The target was a phage tail assembly protein from Aquibium sp. ELW1220, or possibly one domain of it, and the binder was a 93-residue minibinder.

Target sequence: MARTVTINLREPIEHDGMVIAEVTVRSPKVRDLRAIDVEAGKDATEFDKGIVMASLLTGIPVEAVEEMGASDFAAVSEAVAGFMQAGAAPSSGAA

Starting binder sequence: DDDDDDDDIRRLMRELLFGLLRAILFAVEEENEEKPDEEIEELIELIERVIKDPNPETFEAAKKKLKMFKDDENPFFRVMLFLVDVLEELDDD

Modelled complex:
């Protein structure tokens, strides 16, 4: 059973003429973690790995993630960290 | 699908959480360049210490500083505090 969190972007982004107003963050799997190392490459900084991570888990291109408002990226990061925390339930976005 | 080695998973999770923490710190650093603030510069240094040398002392110092920003409308500090909390929890095992 895959867990997901949907985040409505405060600052919708436009990429290739398409407007992205929300992203769905899925729970990371080991293959995602390994893919980040490969995708980012041997010279990747921790920052680069964070961007690749967000891209893989939201399904949007790295270029689009880089256009994301910083507060929206922080919300994505919080969702990812919540999936990694043992026993924690995701709680992004108020009802 | 979920039968992966727990130790490998925890190590990869720590690396990614440090990556996320660094990415948010970058955003904080960029905002601070436009309007420098001594409290933010001190926070940046403390977070950098957590990334370089994660231990109970660096975790506690960073969390103490981050809690000073708990009323800030900017979500960066709340998320960084949460990230440090999760990193500390993973390090406890």
């Amino acid at each position: 059973m895959a867990r997901t969190v949907t985040i409505n972007l405060r600052e919708p982004i436009e990429h290739d003429g398409m407007v992205i107003a929300e992203v769905t963050v899925r729970s990371p799997k080991v293959r995602d973690l390994r893919a980040i190392d490969v995708e980012a490459g041997k010279d990747a900084t921790e920052f680069d790995k964070g961007i690749v991570m967000a891209s893989l888990l939201t399904g949007i291109p790295v270029e689009a993630v880089e256009e994301m408002g910083a507060s929206d990226f922080a919300a994505v990061s919080e969702a990812v960290a919540g999936f990694m925390q043992a026993g924690a339930a995701p709680s992004s976005g108020a009802a | 699908d979920d039968d992966d080695d727990d130790d490998d998973i925890r190590r990869l999770m720590r690396e990614l959480l440090f990556g996320l923490l660094r990415a948010i710190l970058f955003a904080v650093e960029e905002e601070n360049e436009e309007k420098p603030d001594e409290e933010i510069e001190e926070l940046i240094e403390l977070i950098e210490r957590v990334i370089k040398d994660p231990n109970p002392e660096t975790f506690e110092a960073a969390k103490k500083k981050l809690k000073m920003f708990k009323d800030d409308e900017n979500p960066f500090f709340r998320v960084m505090l949460f990230l440090v909390d999760v990193l500390e929890e993973l390090d406890d095992d």

The site was largely helical. Nonpolar target residues such as L33, I36, F47, M53, F73 and M84 lay among small alanines, glycines and serines and charged residues such as E46, K49 and E78. The binder met this surface with helices 1 and 4.

Binding was never measured: every structure and outcome here came from a predictive model. Each mutant was built on the best design so far, called the parent, and compared with it. Mutations always refer to the binder.

## Mutant 1: position 19

G19->A added a methyl group in helix 1, where the glycine only grazed target E46, F47 and G50. Predicted affinity came out flat, and the parent was retained. The alanine packed against target E46. Alanine generally suits a helix better than glycine, but this small addition seemed to matter little.

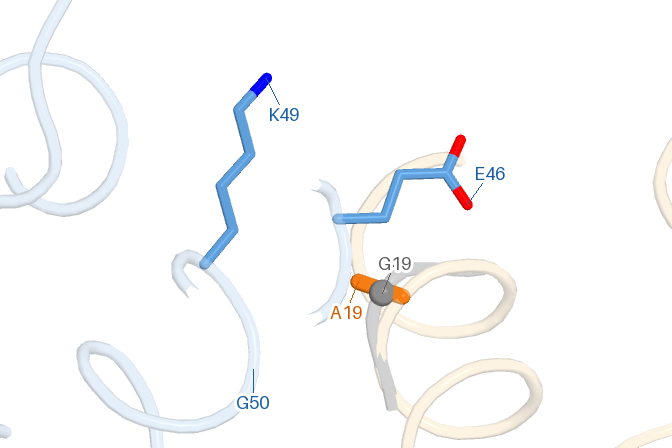
G19->A is shown near target E46, K49 and G50, with the old side chain gray, the new one orange and target residues blue. Each close-up shows one of several predicted models, with close polar atoms joined by dashes; the description keeps to bonds found in a majority of the models.

## Mutant 2: position 76

F76->E replaced an aromatic ring in helix 4 that rested on target A70, S71 and A74. Computed affinity increased relative to the parent, and the mutation was carried forward. The glutamate packed only on target S71, while binder A27 gained a contact with target A70. These small target residues may have offered a poor seat for a ring, and removing it perhaps let helix 1 settle closer.

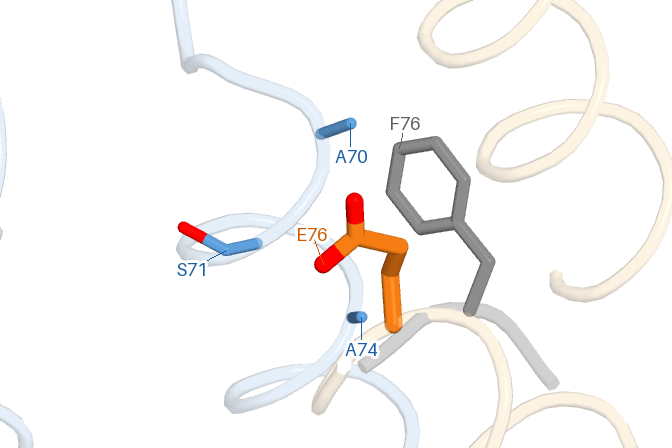
F76->E is shown with target A70, S71 and A74.

## Mutant 3: positions 17 and 20

L17->Y and L20->N changed two leucines of helix 1. L17 lay against target A81 and M84, and L20 against target G50, F73, S77 and V80. Introducing the pair gave much looser predicted binding, and it was discarded. The model could no longer place the binder reliably. A bulky tyrosine and a polar asparagine probably matched this mostly nonpolar surface poorly, although their effects could not be separated.

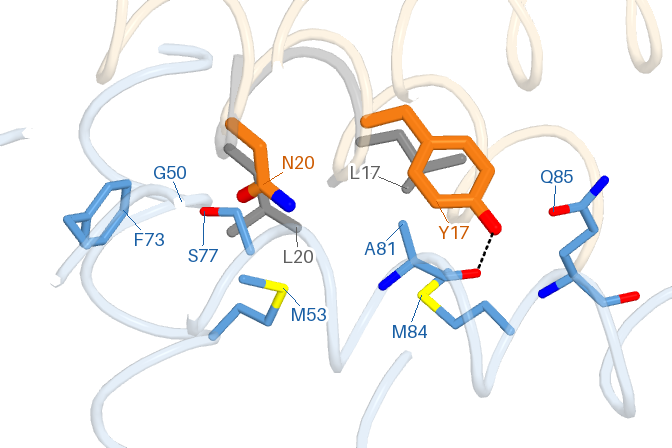
L17->Y and L20->N are shown with target G50, M53, F73, S77, A81 and M84.

## Mutant 4: position 24

I24->K put a positive charge in place of an isoleucine that packed on target F73 and A74. The outcome was a large loss of predicted binding, so the parent stood. No trustworthy arrangement of the complex emerged. A likely explanation was that lysine would have to shed water from its charged tip to occupy a hydrophobic spot.

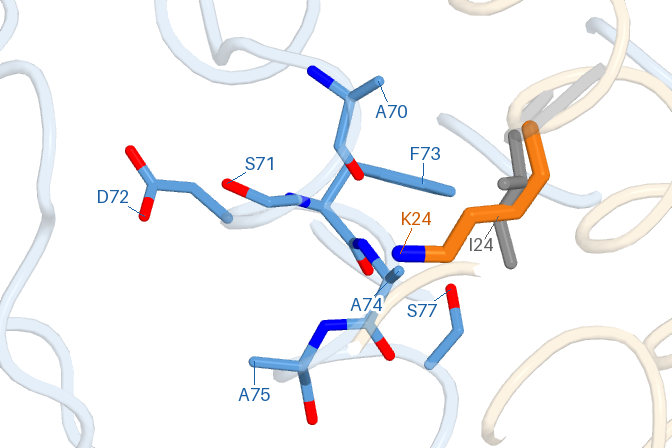
I24->K is overlaid on the parent's pose beside target residues A70 through A75 and S77.

## Mutant 5: position 24

I24->L offered the same spot, against target F73 and A74, an isomer of isoleucine. With leucine in place, the modelled binder engaged the target about as well as the parent, which was kept. Both contacts survived. Together with the lysine mutant, this suggested that hydrophobic character mattered more here than the position of the branch.

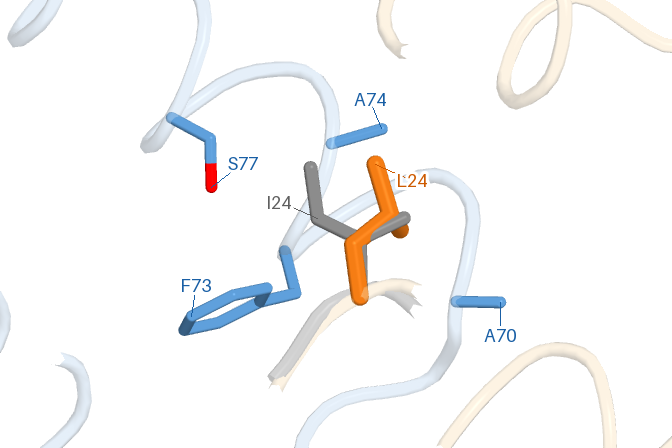
I24->L is shown with target A70, F73, A74 and S77.

## Mutant 6: positions 17 and 20

L17->E and L20->E made acids of the leucines that covered target A81 and M84 and target G50, F73, S77 and V80, respectively. The mutant's predicted affinity sank below the parent's, and it was dropped. E17 kept only target A81, and E20 only target S77 and V80. Losing hydrophobic packing on target M84 and F73 was a plausible cause, though neither mutation was tested alone.

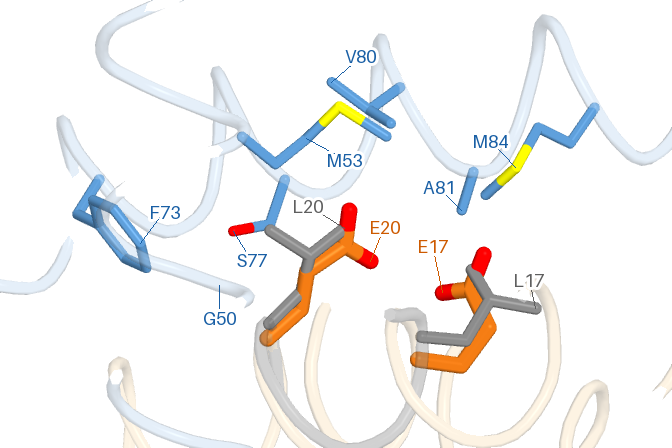
L17->E and L20->E are shown with target G50, M53, F73, S77, V80, A81 and M84.

## Mutant 7: position 12

L12->M lengthened a helix 1 side chain that touched target L33 and D37. Computed affinity registered no clear change, and leucine stayed. Methionine held on to target L33 but not D37, so the nonpolar contact, which either residue could supply, was probably the more useful one.

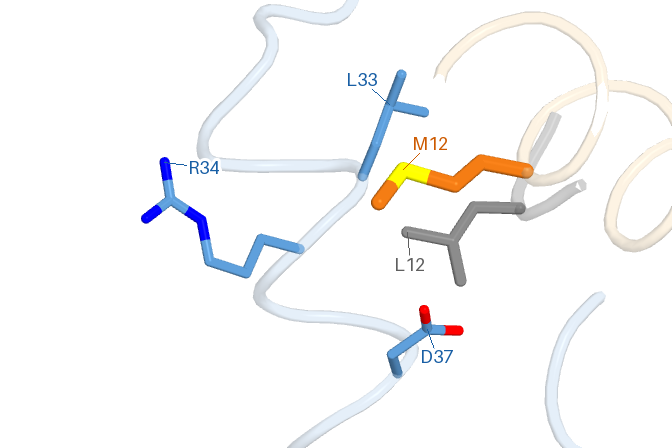
L12->M is shown with target L33, R34 and D37.

## Mutant 8: position 16

L16->I moved the branch of a side chain that sat among target L33, I36, K49 and M53. Predicted affinity rose far above that of the parent, and this mutant took its place. The isoleucine kept target I36 and M53 and reached M84, giving up L33 and K49, while binder I9 lost its contact with target V30. Branching nearer the backbone may have fitted the hydrophobic cluster better, but the contacts alone did not explain so large a gain.

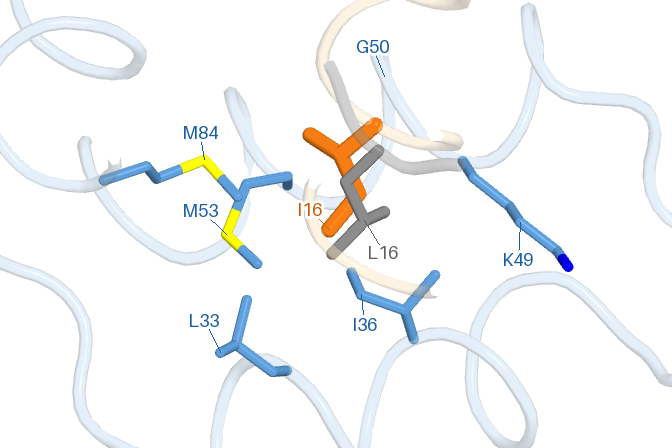
L16->I is shown with target L33, I36, K49, G50, M53 and M84.

## Mutant 9: position 5

D5->Q removed a negative charge near the start of helix 1, where the aspartate had no persistent target contact. With this change, predicted binding held steady, and the parent was unchanged. Glutamine found no lasting partner either, as expected for a position outside the interface.

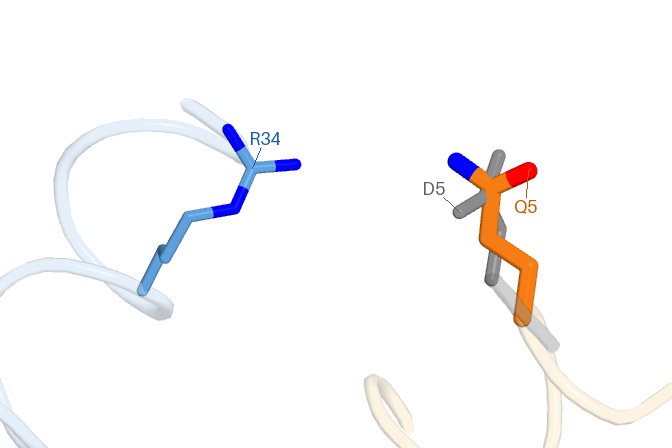
D5->Q is shown with target R34.

## Mutant 10: position 76

E76->Y returned an aromatic ring to helix 4, where the parent's glutamate touched target A70 and S71. The result was a loss of computed binding, so glutamate remained. Tyrosine touched the same two residues. Elsewhere, binder I9 regained target V30, and binder R22 lost a salt bridge to target E46. Glutamate had now outperformed both phenylalanine and tyrosine, suggesting that this patch disfavored a large ring.

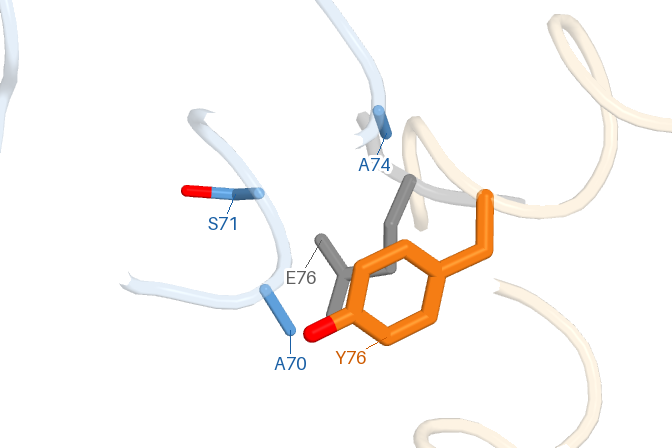
E76->Y is shown with target A70, S71 and A74.

## Mutant 11: positions 10 and 79

R10->F changed a helix 1 arginine with no stable target contact, and V79->T added a hydroxyl to a helix 4 residue that packed on target A74 and E78. The double mutant was predicted to engage the target less well than the parent and was set aside.

Binder F10 merely brushed target A88. T79 packed on target A74, S77 and E78, forming hydrogen bonds with E78 and the backbone of A74. Such bonds may only repay the cost of stripping water from a hydroxyl, but the exposed phenylalanine could also have been responsible.

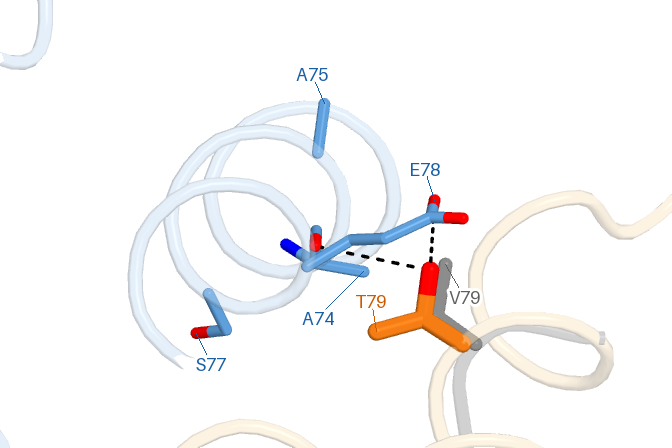
V79->T is shown with target A74, A75, S77 and E78.

## Mutant 12: positions 23 and 75

A23->I enlarged a helix 1 residue lying against target F47 and F73, while P75->R replaced a helix 4 proline that lightly touched target R10 and S71. The mutant's computed affinity climbed above the parent's, and both mutations were carried forward.

I23 kept both phenylalanines and added target G50 and I51, apparently filling space that alanine had left empty. R75 formed a salt bridge with target D72 and hydrogen bonds with target S71, including its backbone. It also packed on target A75 and R10, despite the latter's like charge. Elsewhere, binder I9 recovered target V30, while binder F18 and R22 lost packing on target E46 and F47, respectively. Either mutation, or both, could have produced the gain.

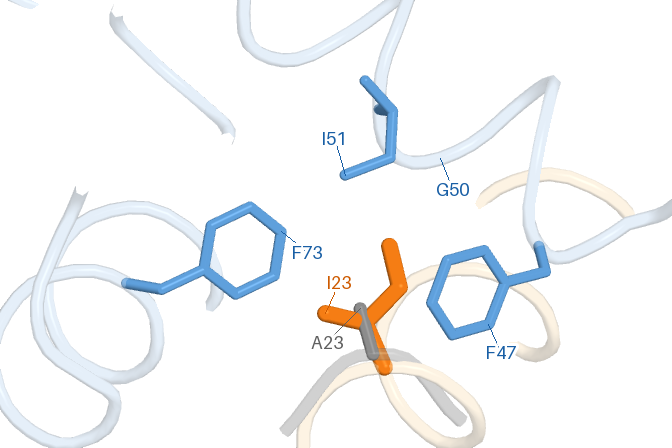
A23->I is shown with target F47, G50, I51 and F73.

## Mutant 13: positions 20 and 89

L20->M altered the leucine on target G50, F73, S77 and V80, and E89->Q neutralized a helix 4 glutamate that packed on and hydrogen-bonded to target Q85. Predicted affinity was essentially flat, and neither was adopted. M20 exchanged target G50 for M53 and A54, Q89 kept the hydrogen bond, and binder M13 lost target A88. Each replacement seemed to preserve the essential chemistry of its position.

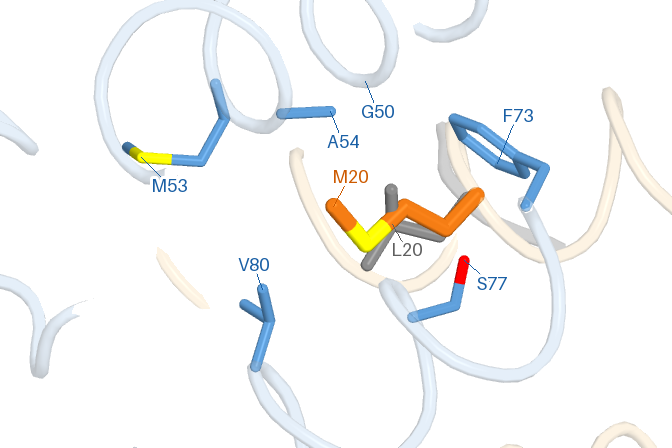
L20->M is shown with target G50, M53, A54, F73, S77 and V80.

## Mutant 14: position 12

L12->M was tried again in the current parent, where leucine touched only target L33. Modelled affinity matched the parent's, and leucine was retained. Methionine made the same contact, so the two again appeared interchangeable.

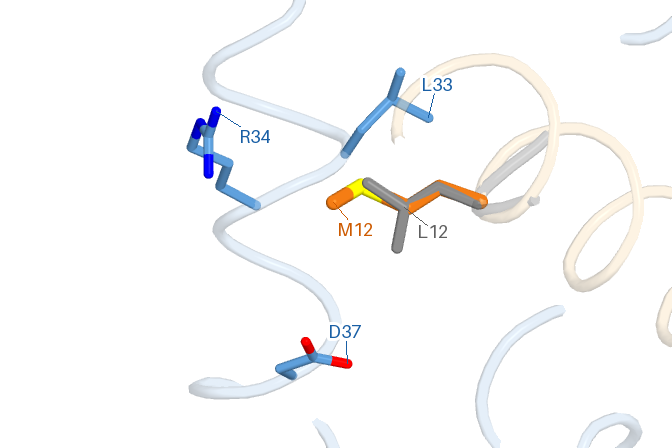
L12->M is shown beside target L33, R34 and D37.

## Mutant 15: positions 20 and 81

L20->M, at the contact with target G50, F73, S77 and V80, was paired with L81->G, which removed a helix 4 side chain with no regular target partner. Introducing both left predicted binding steady, and the parent stood. M20 traded target G50 for M53, binder G81 stayed clear of the target, and binder M13 again lost target A88. Glycine can destabilize a helix, but no such cost was apparent in this comparison.

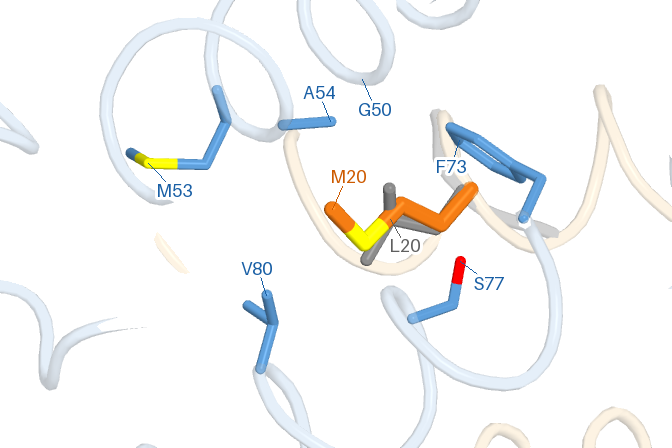
L20->M is shown among target G50, M53, A54, F73, S77 and V80.

## Mutant 16: positions 20 and 69

L20->M, again over target G50, F73, S77 and V80, came with F69->L in helix 3, where the phenylalanine had no sustained target contact. The outcome was no real change in computed binding, so both were left behind. M20 reached target M53 and A54 in place of G50, and L69 remained off the interface. Similar results with three different partners suggested that methionine was an equal substitute for leucine at position 20.

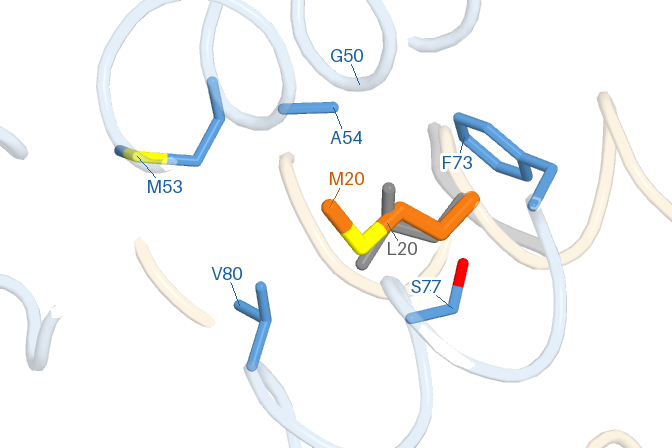
L20->M is shown next to target G50, M53, A54, F73, S77 and V80.

## Mutant 17: position 22

R22->E reversed the charge of a helix 1 residue that formed a salt bridge with target E46. With glutamate in place, the binder was predicted to engage the target as well as the parent, which was kept. Two negative charges now lay close together, and binder M13 lost target A88. The salt bridge probably contributed little, perhaps because water screened the charges there.

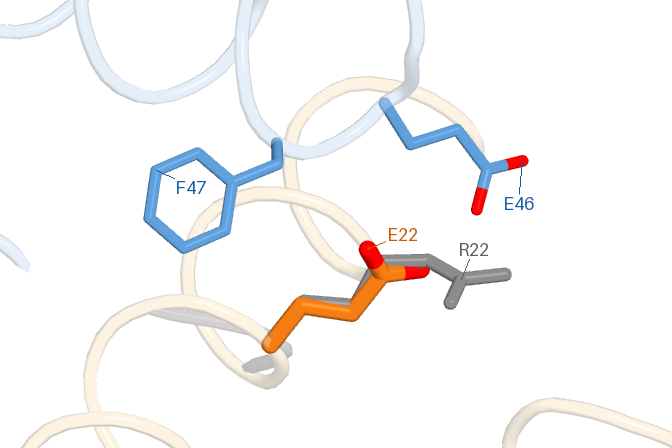
R22->E is shown with target E46 and F47.

## The resulting design

The best design overall was mutant 12, which carried L16->I, A23->I, P75->R and F76->E. It had a confidently modelled interface and was predicted to bind far better than the starting design.

Final binder sequence: DDDDDDDDIRRLMREILFGLLRIILFAVEEENEEKPDEEIEELIELIERVIKDPNPETFEAAKKKLKMFKDDENREFRVMLFLVDVLEELDDD

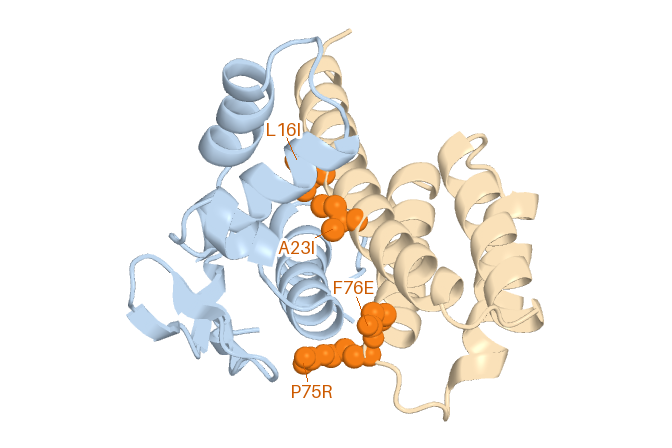
The whole final complex is shown with the target pale blue, the binder pale orange and the side chains that differ from the start as orange spheres.

The predictions favored a hydrophobic face on binder helix 1, centered on positions 16, 17, 20, 23 and 24. Isoleucine was preferred to leucine at 16, against target I36, M53 and M84. Leucine suited 17, leucine or methionine suited 20, and isoleucine or leucine suited 24. Isoleucine at 23, against target F47 and F73, was favored in combination with arginine at 75.

On helix 4, the favored arrangement placed that arginine by target S71 and D72, with glutamate at 76 and valine at 79. Binder R78 and F82 contacted target E78 in both the starting and final models, but neither was varied. Positions 5, 12, 19 and 22 tolerated the substitutions tried.

The predictions argued against lysine at 24, polar or charged replacements at 17 and 20 together, an aromatic ring at 76, and the pairing of phenylalanine at 10 with threonine at 79. Above all, they favored covering the target's nonpolar surface with well-fitted aliphatic side chains and keeping charges at its margins.